# Designing a minibinder against a thioredoxin-dependent peroxiredoxin

The target is a thioredoxin-dependent peroxiredoxin from Candidatus Bathyarchaeota archaeon.

Target sequence: MLLEIGDFAPDFTLVSDEGKTISLKDFRGKRVVLYFYPKDGTSGCTREAREFSKLHEKFRKENTAIIGISMDDVESHRKFKMENNIPFILLSDPEGEVLKKYGVLEEPVNKEAPYRSVVRTTFLINEDGRIVKIYKRVNPKSHAEACLLDLKSLTR

Starting binder sequence: QRFFTEEEIRRAARRGNRSLIDRLARRRSGGSPELREEARREGYRYYYREYFAEEERRRREAQ

Here is the predicted structure of the unmutated complex.
């Protein structure tokens, strides 16, 4: 089933870059920018993480947590976070179960890329845990700023 | 579409009045918790779509 605006974001429990077990439901009462990205350390994923990092304090002022999810393991996330001074949570989904739940895995588009790819996708989730906006096929440039503008427009 | 008209949604979204969606969902569900949640899902679905479409329009007009 495709996720829609107005749905409760599917819950999950994953391990963070710090080795802690984190569930989406732990964030009730806060807004969440939940973003899915292909792989630690690539130029696009690094740019996206850096842009969110630059605006981290402004997101905090909007009662918003930023959470990044990829299929990389905990060790990779820890390195990626350290190398880029990322101040927010990275969660490890090595089997892609949460990525599948969120519908962000895409079938191969041609024979020369026969494996699934992660569609760079962001979900804005409100304080009640409902999806209020979905950004598909995100361009890492200016995406974090667009999310922040949209969050600021949600006055209570 | 089942619990709300497009006009009601557009009006609520234009005014940023999400609580209207909650009130109408309660009223139109006849006391059924299942129908209330269904109405809320429908209402929020269209409310936020219209809300952010209106915000995009305002941003373009300001440029």
């Amino acid at each position: 089933m495709l996720l829609e605006i107005g749905d409760f974001a599917p819950d999950f429990t994953l391990v963070s870059d710090e080795g802690k077990t984190i569930s989406l439901k732990d964030f009730r009462g806060k807004r969440v920018v939940l973003y899915f990205y292909p792989k630690d350390g690539t130029s696009g994923c690094t740019r996206e993480a850096r842009e969110f990092s630059k605006l981290h304090e402004k997101f905090r002022k909007e009662n918003t947590a930023i959470i990044g999810i990829s299929m990389d393991d905990v060790e990779s996330h820890r390195k990626f976070k350290m190398e880029n001074n990322i101040p927010f949570i990275l969660l490890s989904d090595p089997e892609g179960e949460v990525l599948k739940k969120y519908g962000v895995l895409e079938e191969p588009v041609n024979k020369e890329a026969p494996y699934r790819s992660v569609v760079r996708t962001t979900f804005l989730i409100n304080e009640d845990g409902r999806i209020v906006k979905i950004y598909k096929r995100v361009n890492p440039k200016s995406h974090a700023e667009a999310c922040l503008l949209d969050l600021k427009s949600l006055t209570r | 579409q089942r619990f709300f008209t497009e006009e009601e949604i557009r009006r609520a979204a234009r005014r940023g009045n999400r609580s209207l969606i909650d009130r109408l969902a309660r009223r139109r569900s006849g006391g059924s918790p299942e129908l209330r949640e269904e109405a809320r899902r429908e209402g929020y679905r269209y409310y936020y779509r219209e809300y952010f479409a209106e915000e995009e329009r305002r941003r373009r007009e300001a440029q």

All structures and binding outcomes here are computational predictions, with no experimental measurement behind them.

## Trial 1: Y51F/E55R

Y51F/E55R appears to improve predicted binding greatly and becomes the current lead. On binder helix 3, F51 still rests against target S153 and L154, and R55 lies against target S153 as E55 did. Binder Y51 and R59 give up hydrogen bonds to the target backbone at S153 and L149, respectively. A nonpolar ring may suit the leucine better, but the contacts do not explain so large a gain or assign it to either change.

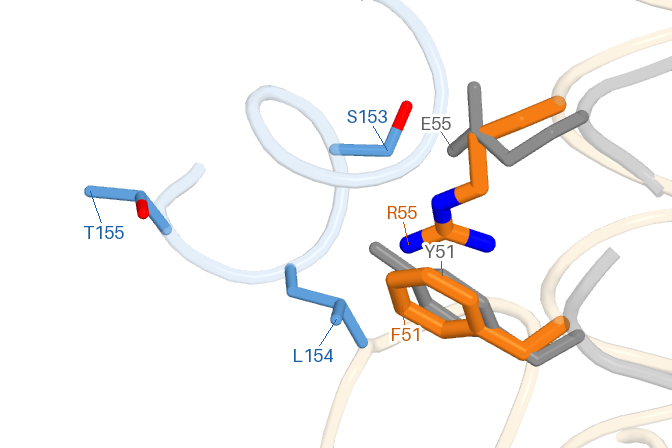
Y51F/E55R beside target S153, L154 and T155, with old side chains in gray, new ones in orange and target residues in blue. Each close-up shows one of several predicted models, with close polar atoms joined by dashes; some don't hold up in repeat predictions, and the text doesn't count them.

## Trial 2: R18Q/Y44H/F52M

When introduced into the current lead, R18Q/Y44H/F52M severely impairs predicted binding, leaving no reliable bound model. In the lead, R18 on helix 2 forms a salt bridge with target D128. On helix 3, Y44 lies against target R130, and F52 covers target V132, K133, D150 and L154. Losing a charge and two broad rings together plausibly removes too much of the interface.

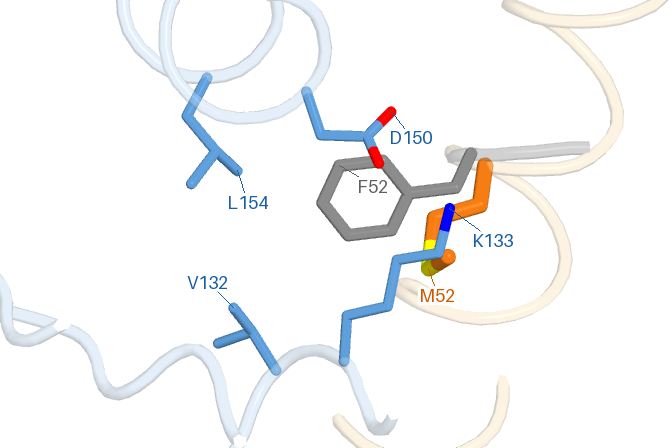
F52M overlaid on the lead's pose, with target V132, K133, D150 and L154.

## Trial 3: R10L/Y44F

Quick pass on R10L/Y44F: it seems to hurt predicted binding badly, and the binder cannot be placed with confidence. R10 on helix 1 has no stable target contact in the lead, while Y44F removes only a hydroxyl from the ring beside target R130. These contacts offer no clear cause.

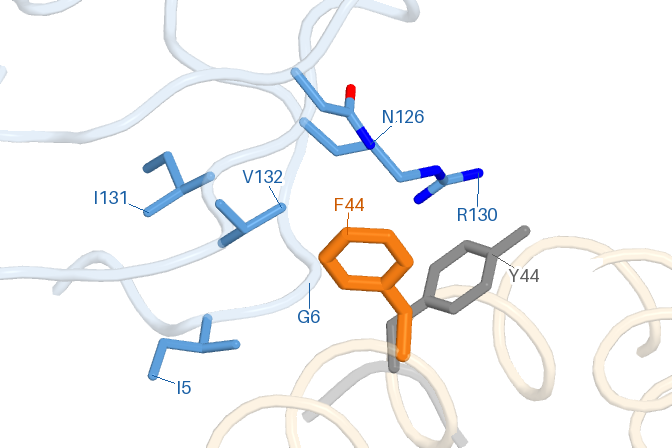
Y44F overlaid on the lead's pose, among target I5, G6, N126, R130, I131 and V132.

## Trial 4: E37Y/R49H/R59T

With E37Y/R49H/R59T, the binder is predicted to bind far more weakly than the current lead, and its position is uncertain. In the lead, E37 pairs with target R130 and R59 with target D150, while R49 only grazes target E4 and I5. The likely cost is the removal of two charges that hold distant parts of binder helix 3 to the target.

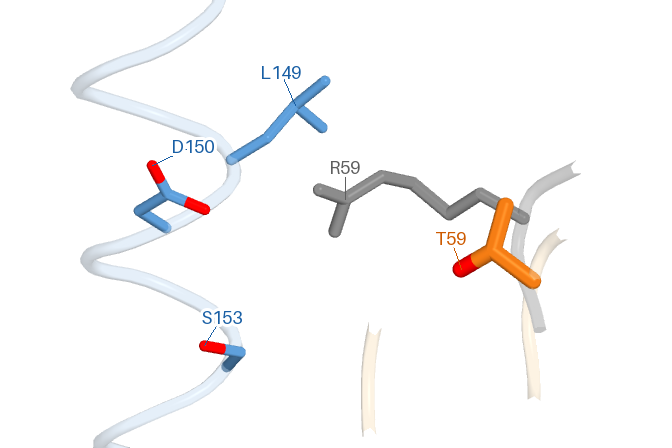
R59T near target L149, D150 and S153.

## Trial 5: R10L/A53E

R10L/A53E appears to impair predicted binding sharply, with no dependable complex. Neither R10 on helix 1 nor A53 on helix 3 consistently touches the target in the lead. R10L is shared with trial 3, so an indirect effect on the binder's fold is possible, though neither trial isolates it.

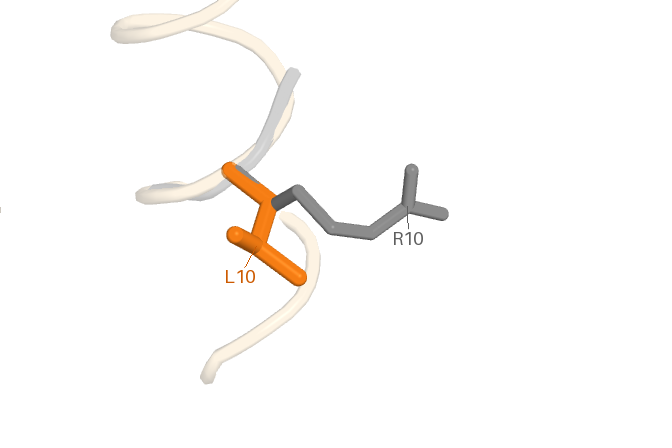
R10L overlaid on the lead's pose, with no target residue near enough to draw.

## Trial 6: E37D/R45K/F52Y

When introduced into the current lead, E37D/R45K/F52Y greatly weakens modelled binding and leaves the docking unresolved. All three helix 3 changes are conservative. However, D37 and K45 are shorter than the residues that form salt bridges with target R130 and E4, and Y52 adds a hydroxyl to a ring that meets nonpolar target V132 and L154. Lost reach, a poorly accommodated polar group or both could be responsible.

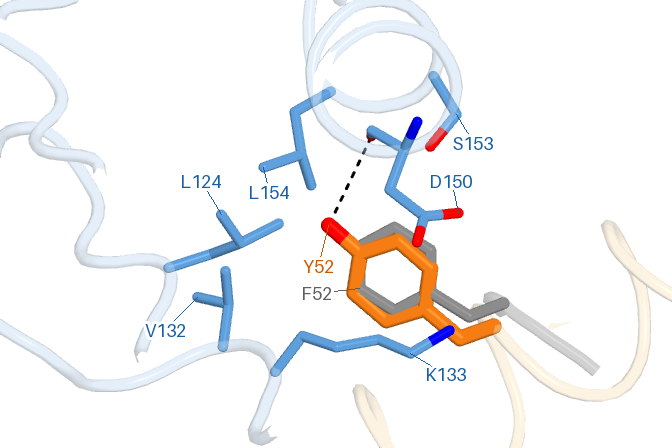
F52Y among target L124, V132, K133, D150, S153 and L154.

## Trial 7: E37D/Y48N/F51L

Quick pass on E37D/Y48N/F51L: predicted binding seems to suffer heavily, and no trustworthy pose emerges. In the lead, Y48 sits on target I5, V132 and L154, with F51 alongside on target S153 and L154. A small polar asparagine and a leucine probably cover this largely hydrophobic patch poorly. E37D again shortens the partner of target R130.

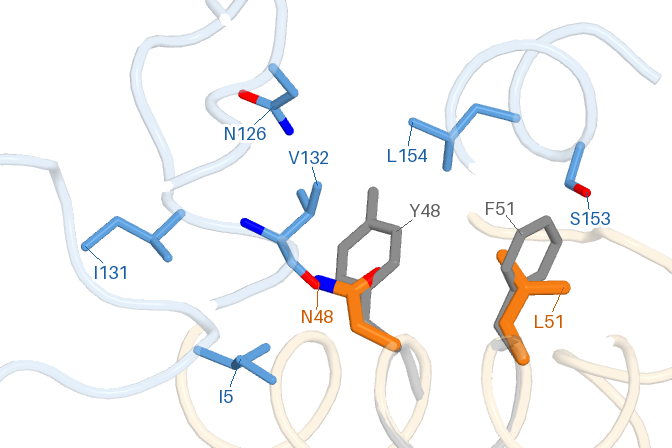
Y48N/F51L overlaid on the lead's pose, with target I5, N126, I131, V132, S153 and L154.

## Trial 8: D22E/Y44F

With D22E/Y44F, the binder is expected to bind much more weakly than the current lead, and its placement is unreliable. D22 on helix 2 has no regular target partner in the lead, and F44 retains the ring that meets target R130. Y44F recurs from trial 3, but both times it has a companion change, and the contacts leave the loss unexplained.

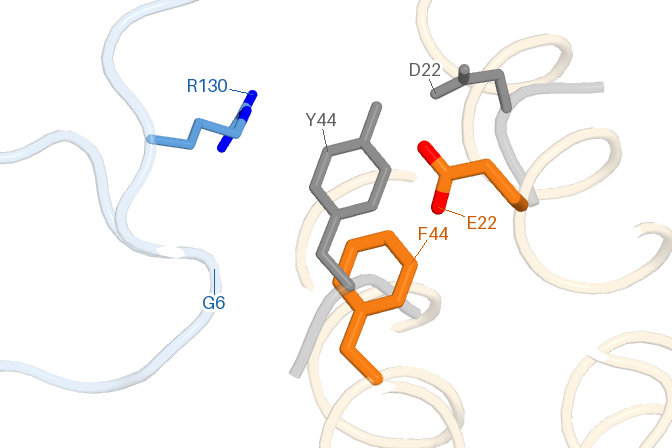
D22E/Y44F overlaid on the lead's pose, with target G6 and R130.

## Trial 9: L20E/E38R/R40L

L20E/E38R/R40L appears to improve predicted binding, and all three changes join the current lead. R40 on binder helix 3 holds a positive charge close to target R130, whereas the neutral L40 just brushes it. Relief of that repulsion is a plausible explanation. Binder positions 20 and 38 make no lasting target contact before or after, although they could contribute indirectly.

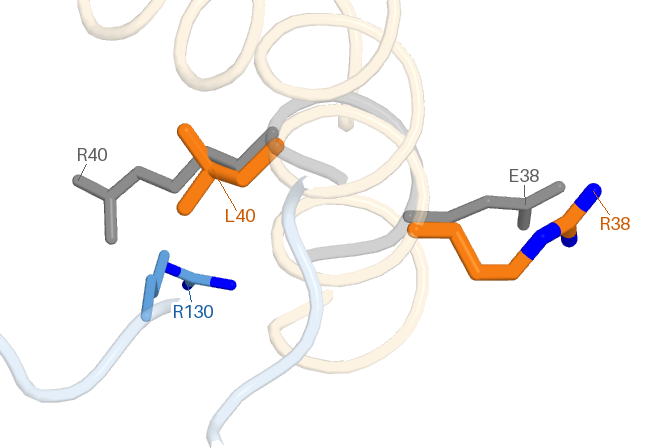
E38R/R40L shown with target R130.

## Trial 10: S19A/Y44F/R55A

When introduced into this binder, S19A/Y44F/R55A has essentially no effect on predicted binding, so the current lead stays. F44 lies against target R130 as Y44 does, A55 keeps only a glancing contact with target S153, and binder E37 gains contact with target F8. Position 19 on helix 2 stays out of the interface. The Y44 hydroxyl thus seems dispensable in this background, despite trials 3 and 8.

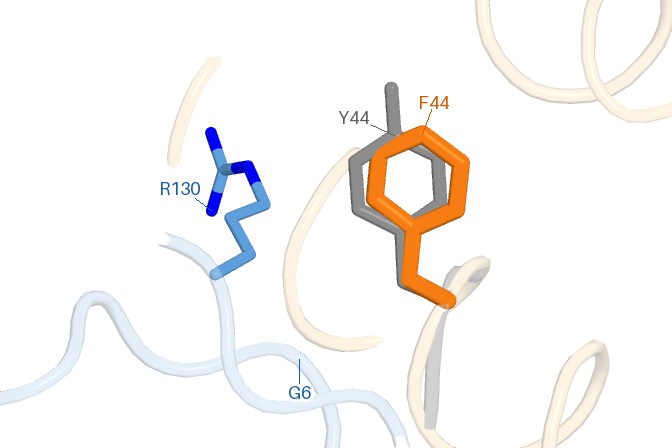
Y44F beside target G6 and R130.

## Trial 11: R18K/E37L

Quick pass on R18K/E37L: it seems to hurt computed binding. The salt bridges to target D128 and R130 both disappear, with K18 only skimming target N126 and D128, and L37 hardly reaching target R130. Lysine keeps the charge but may lack arginine's reach, while leucine has no charge to offer.

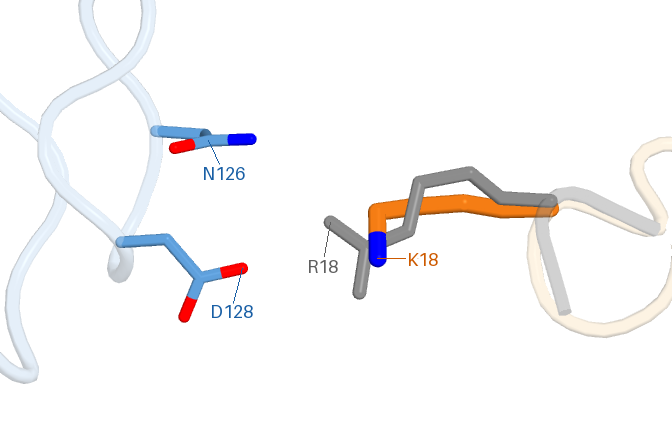
R18K near target N126 and D128.

## Trial 12: Q1M/R27E/R55A

With Q1M/R27E/R55A, the binder is predicted to bind more strongly than the current lead and replaces it. A55 gives up most of the contact that R55 makes with target S153, suggesting that a long side chain is unnecessary there. Position 1 at the binder's N terminus and position 27 on helix 2 have no stable target partners either way. The contacts do not account for the gain.

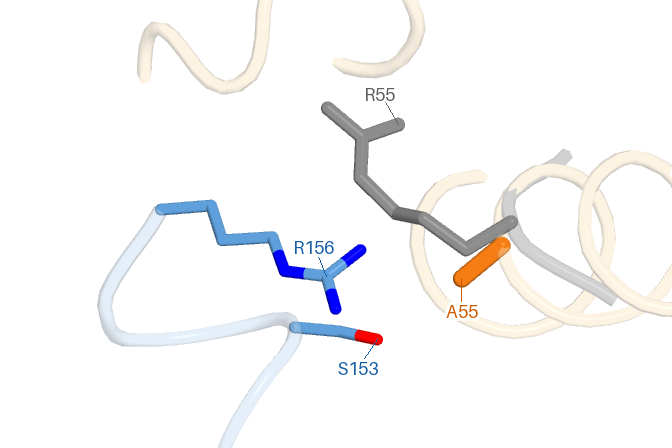
R55A beside target S153 and R156.

## Trial 13: E37D/L40E

E37D/L40E appears to impair predicted binding severely. The salt bridge with target R130 moves along binder helix 3: D37 loses contact and E40 takes over. An acid at position 40 therefore seems a poor substitute for E37, perhaps because the geometry of the pair matters. E37D also features in the large losses of trials 6 and 7, though never alone.

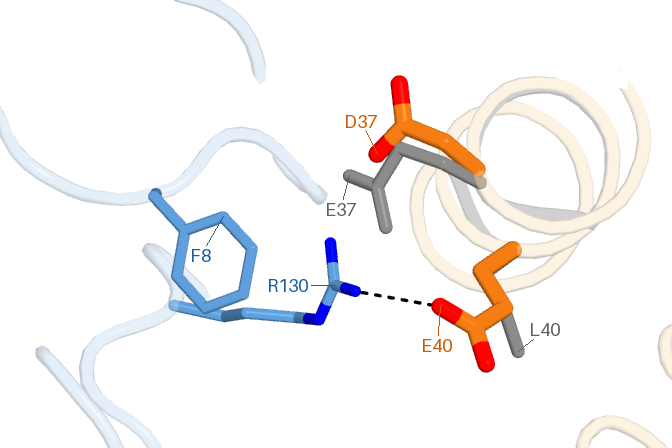
E37D/L40E with target F8 and R130.

## Trial 14: E37Q/R45K/R59K

When introduced into the current lead, E37Q/R45K/R59K greatly reduces predicted binding. Q37 holds target R130 by a hydrogen bond instead of a salt bridge, while K45 preserves the bridge to target E4. In this lead, R59 rests on target L149, pairs with target D150 and hydrogen-bonds to target S153, but K59 retains only a faint touch on the leucine. The contacts point to binder positions 37 and 59 as the likelier causes.

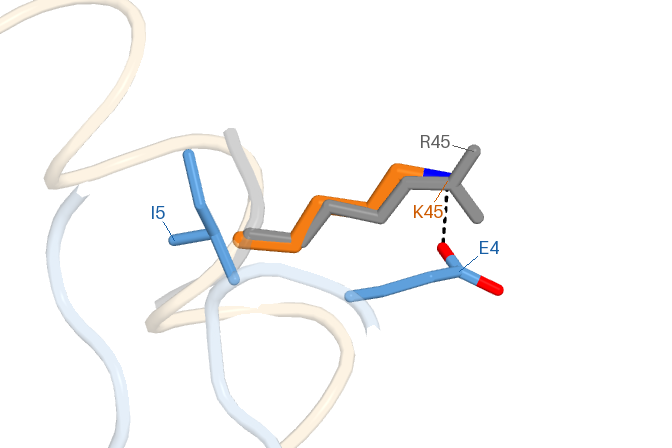
R45K beside target E4 and I5.

## Trial 15: R45Y/R49M/R59H

Quick pass on R45Y/R49M/R59H: modelled binding seems to fall steeply, with no credible bound arrangement. Binder helix 3 loses three arginines. In the lead, R45 and R59 pair with target E4 and D150, and R49 lightly touches target E4 and I5. Largely uncharged replacements presumably complement these acidic sites poorly.

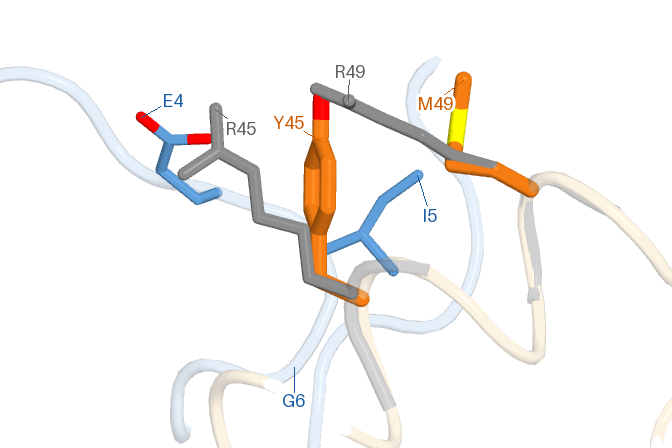
R45Y/R49M overlaid on the lead's pose, with target E4, I5 and G6.

## Trial 16: Y44V/F51Q/R59I

With Y44V/F51Q/R59I, the binder is predicted to bind far more weakly than the current lead. V44 touches target G6 and R130, Q51 keeps target L154 but loses S153, and I59 makes none of the arginine's contacts. Binder Y48 and F52 also lose target I5 and V132, respectively, and binder D22 approaches the like-charged target D128. New contacts from binder E37 to target F8 and binder R41 to target G6 apparently cannot offset the reduced aromatic packing and lost salt bridge.

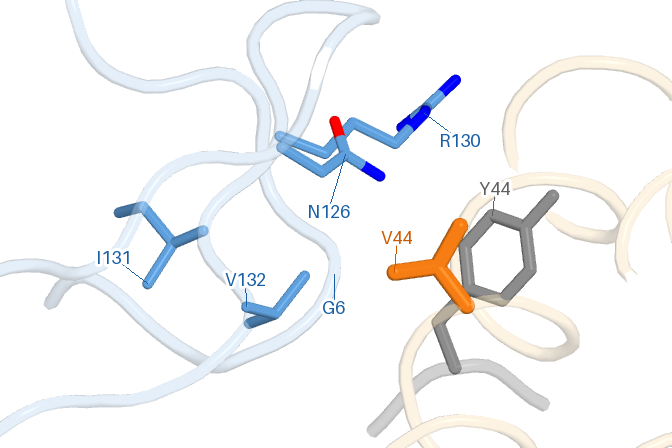
Y44V among target G6, N126, R130, I131 and V132.

## Final design and what the target favors

The best design is the lead from trial 12, which has a confidently modelled interface and is predicted to bind far better than the start. It combines trials 1, 9 and 12, giving Q1M/L20E/R27E/E38R/R40L/Y51F/E55A overall.

Final binder sequence: MRFFTEEEIRRAARRGNRSEIDRLARERSGGSPELRERALREGYRYYYREFFAEAERRRREAQ

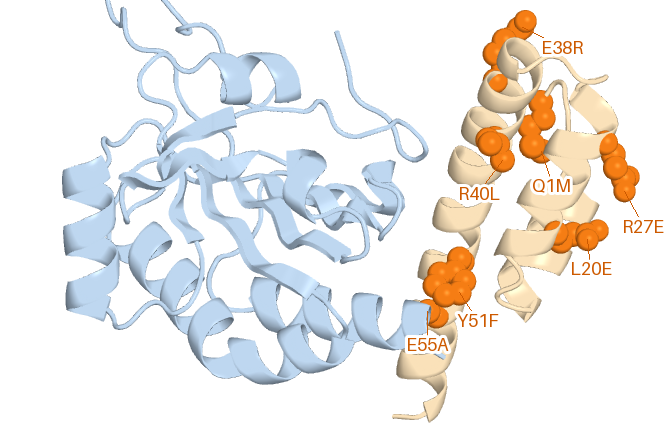
The final complex, with the target in pale blue, the binder in pale orange and side chains that differ from the start as orange spheres.

The predictions favor an aromatic face on binder helix 3, with Y48, F51 and F52 covering the hydrophobic patch around target I5, V132 and L154. Another ring at binder position 44 lies against target R130. Tyrosine is the safer choice there, as phenylalanine is tolerated in only one combination. Alanine suffices at binder position 55.

Around this core, the models favor long, complementary charged side chains: binder R18 with target D128, E37 with target R130, R41 with target D7, R45 with target E4 and R59 with target D150. They prefer neutral leucine at binder position 40, next to target R130.

The predictions argue against shortening or neutralizing the charged partners, especially binder E37 and R59, making the core rings smaller or more polar, or placing a positive charge beside target R130. Because every trial combines changes, these preferences for individual positions remain inferences.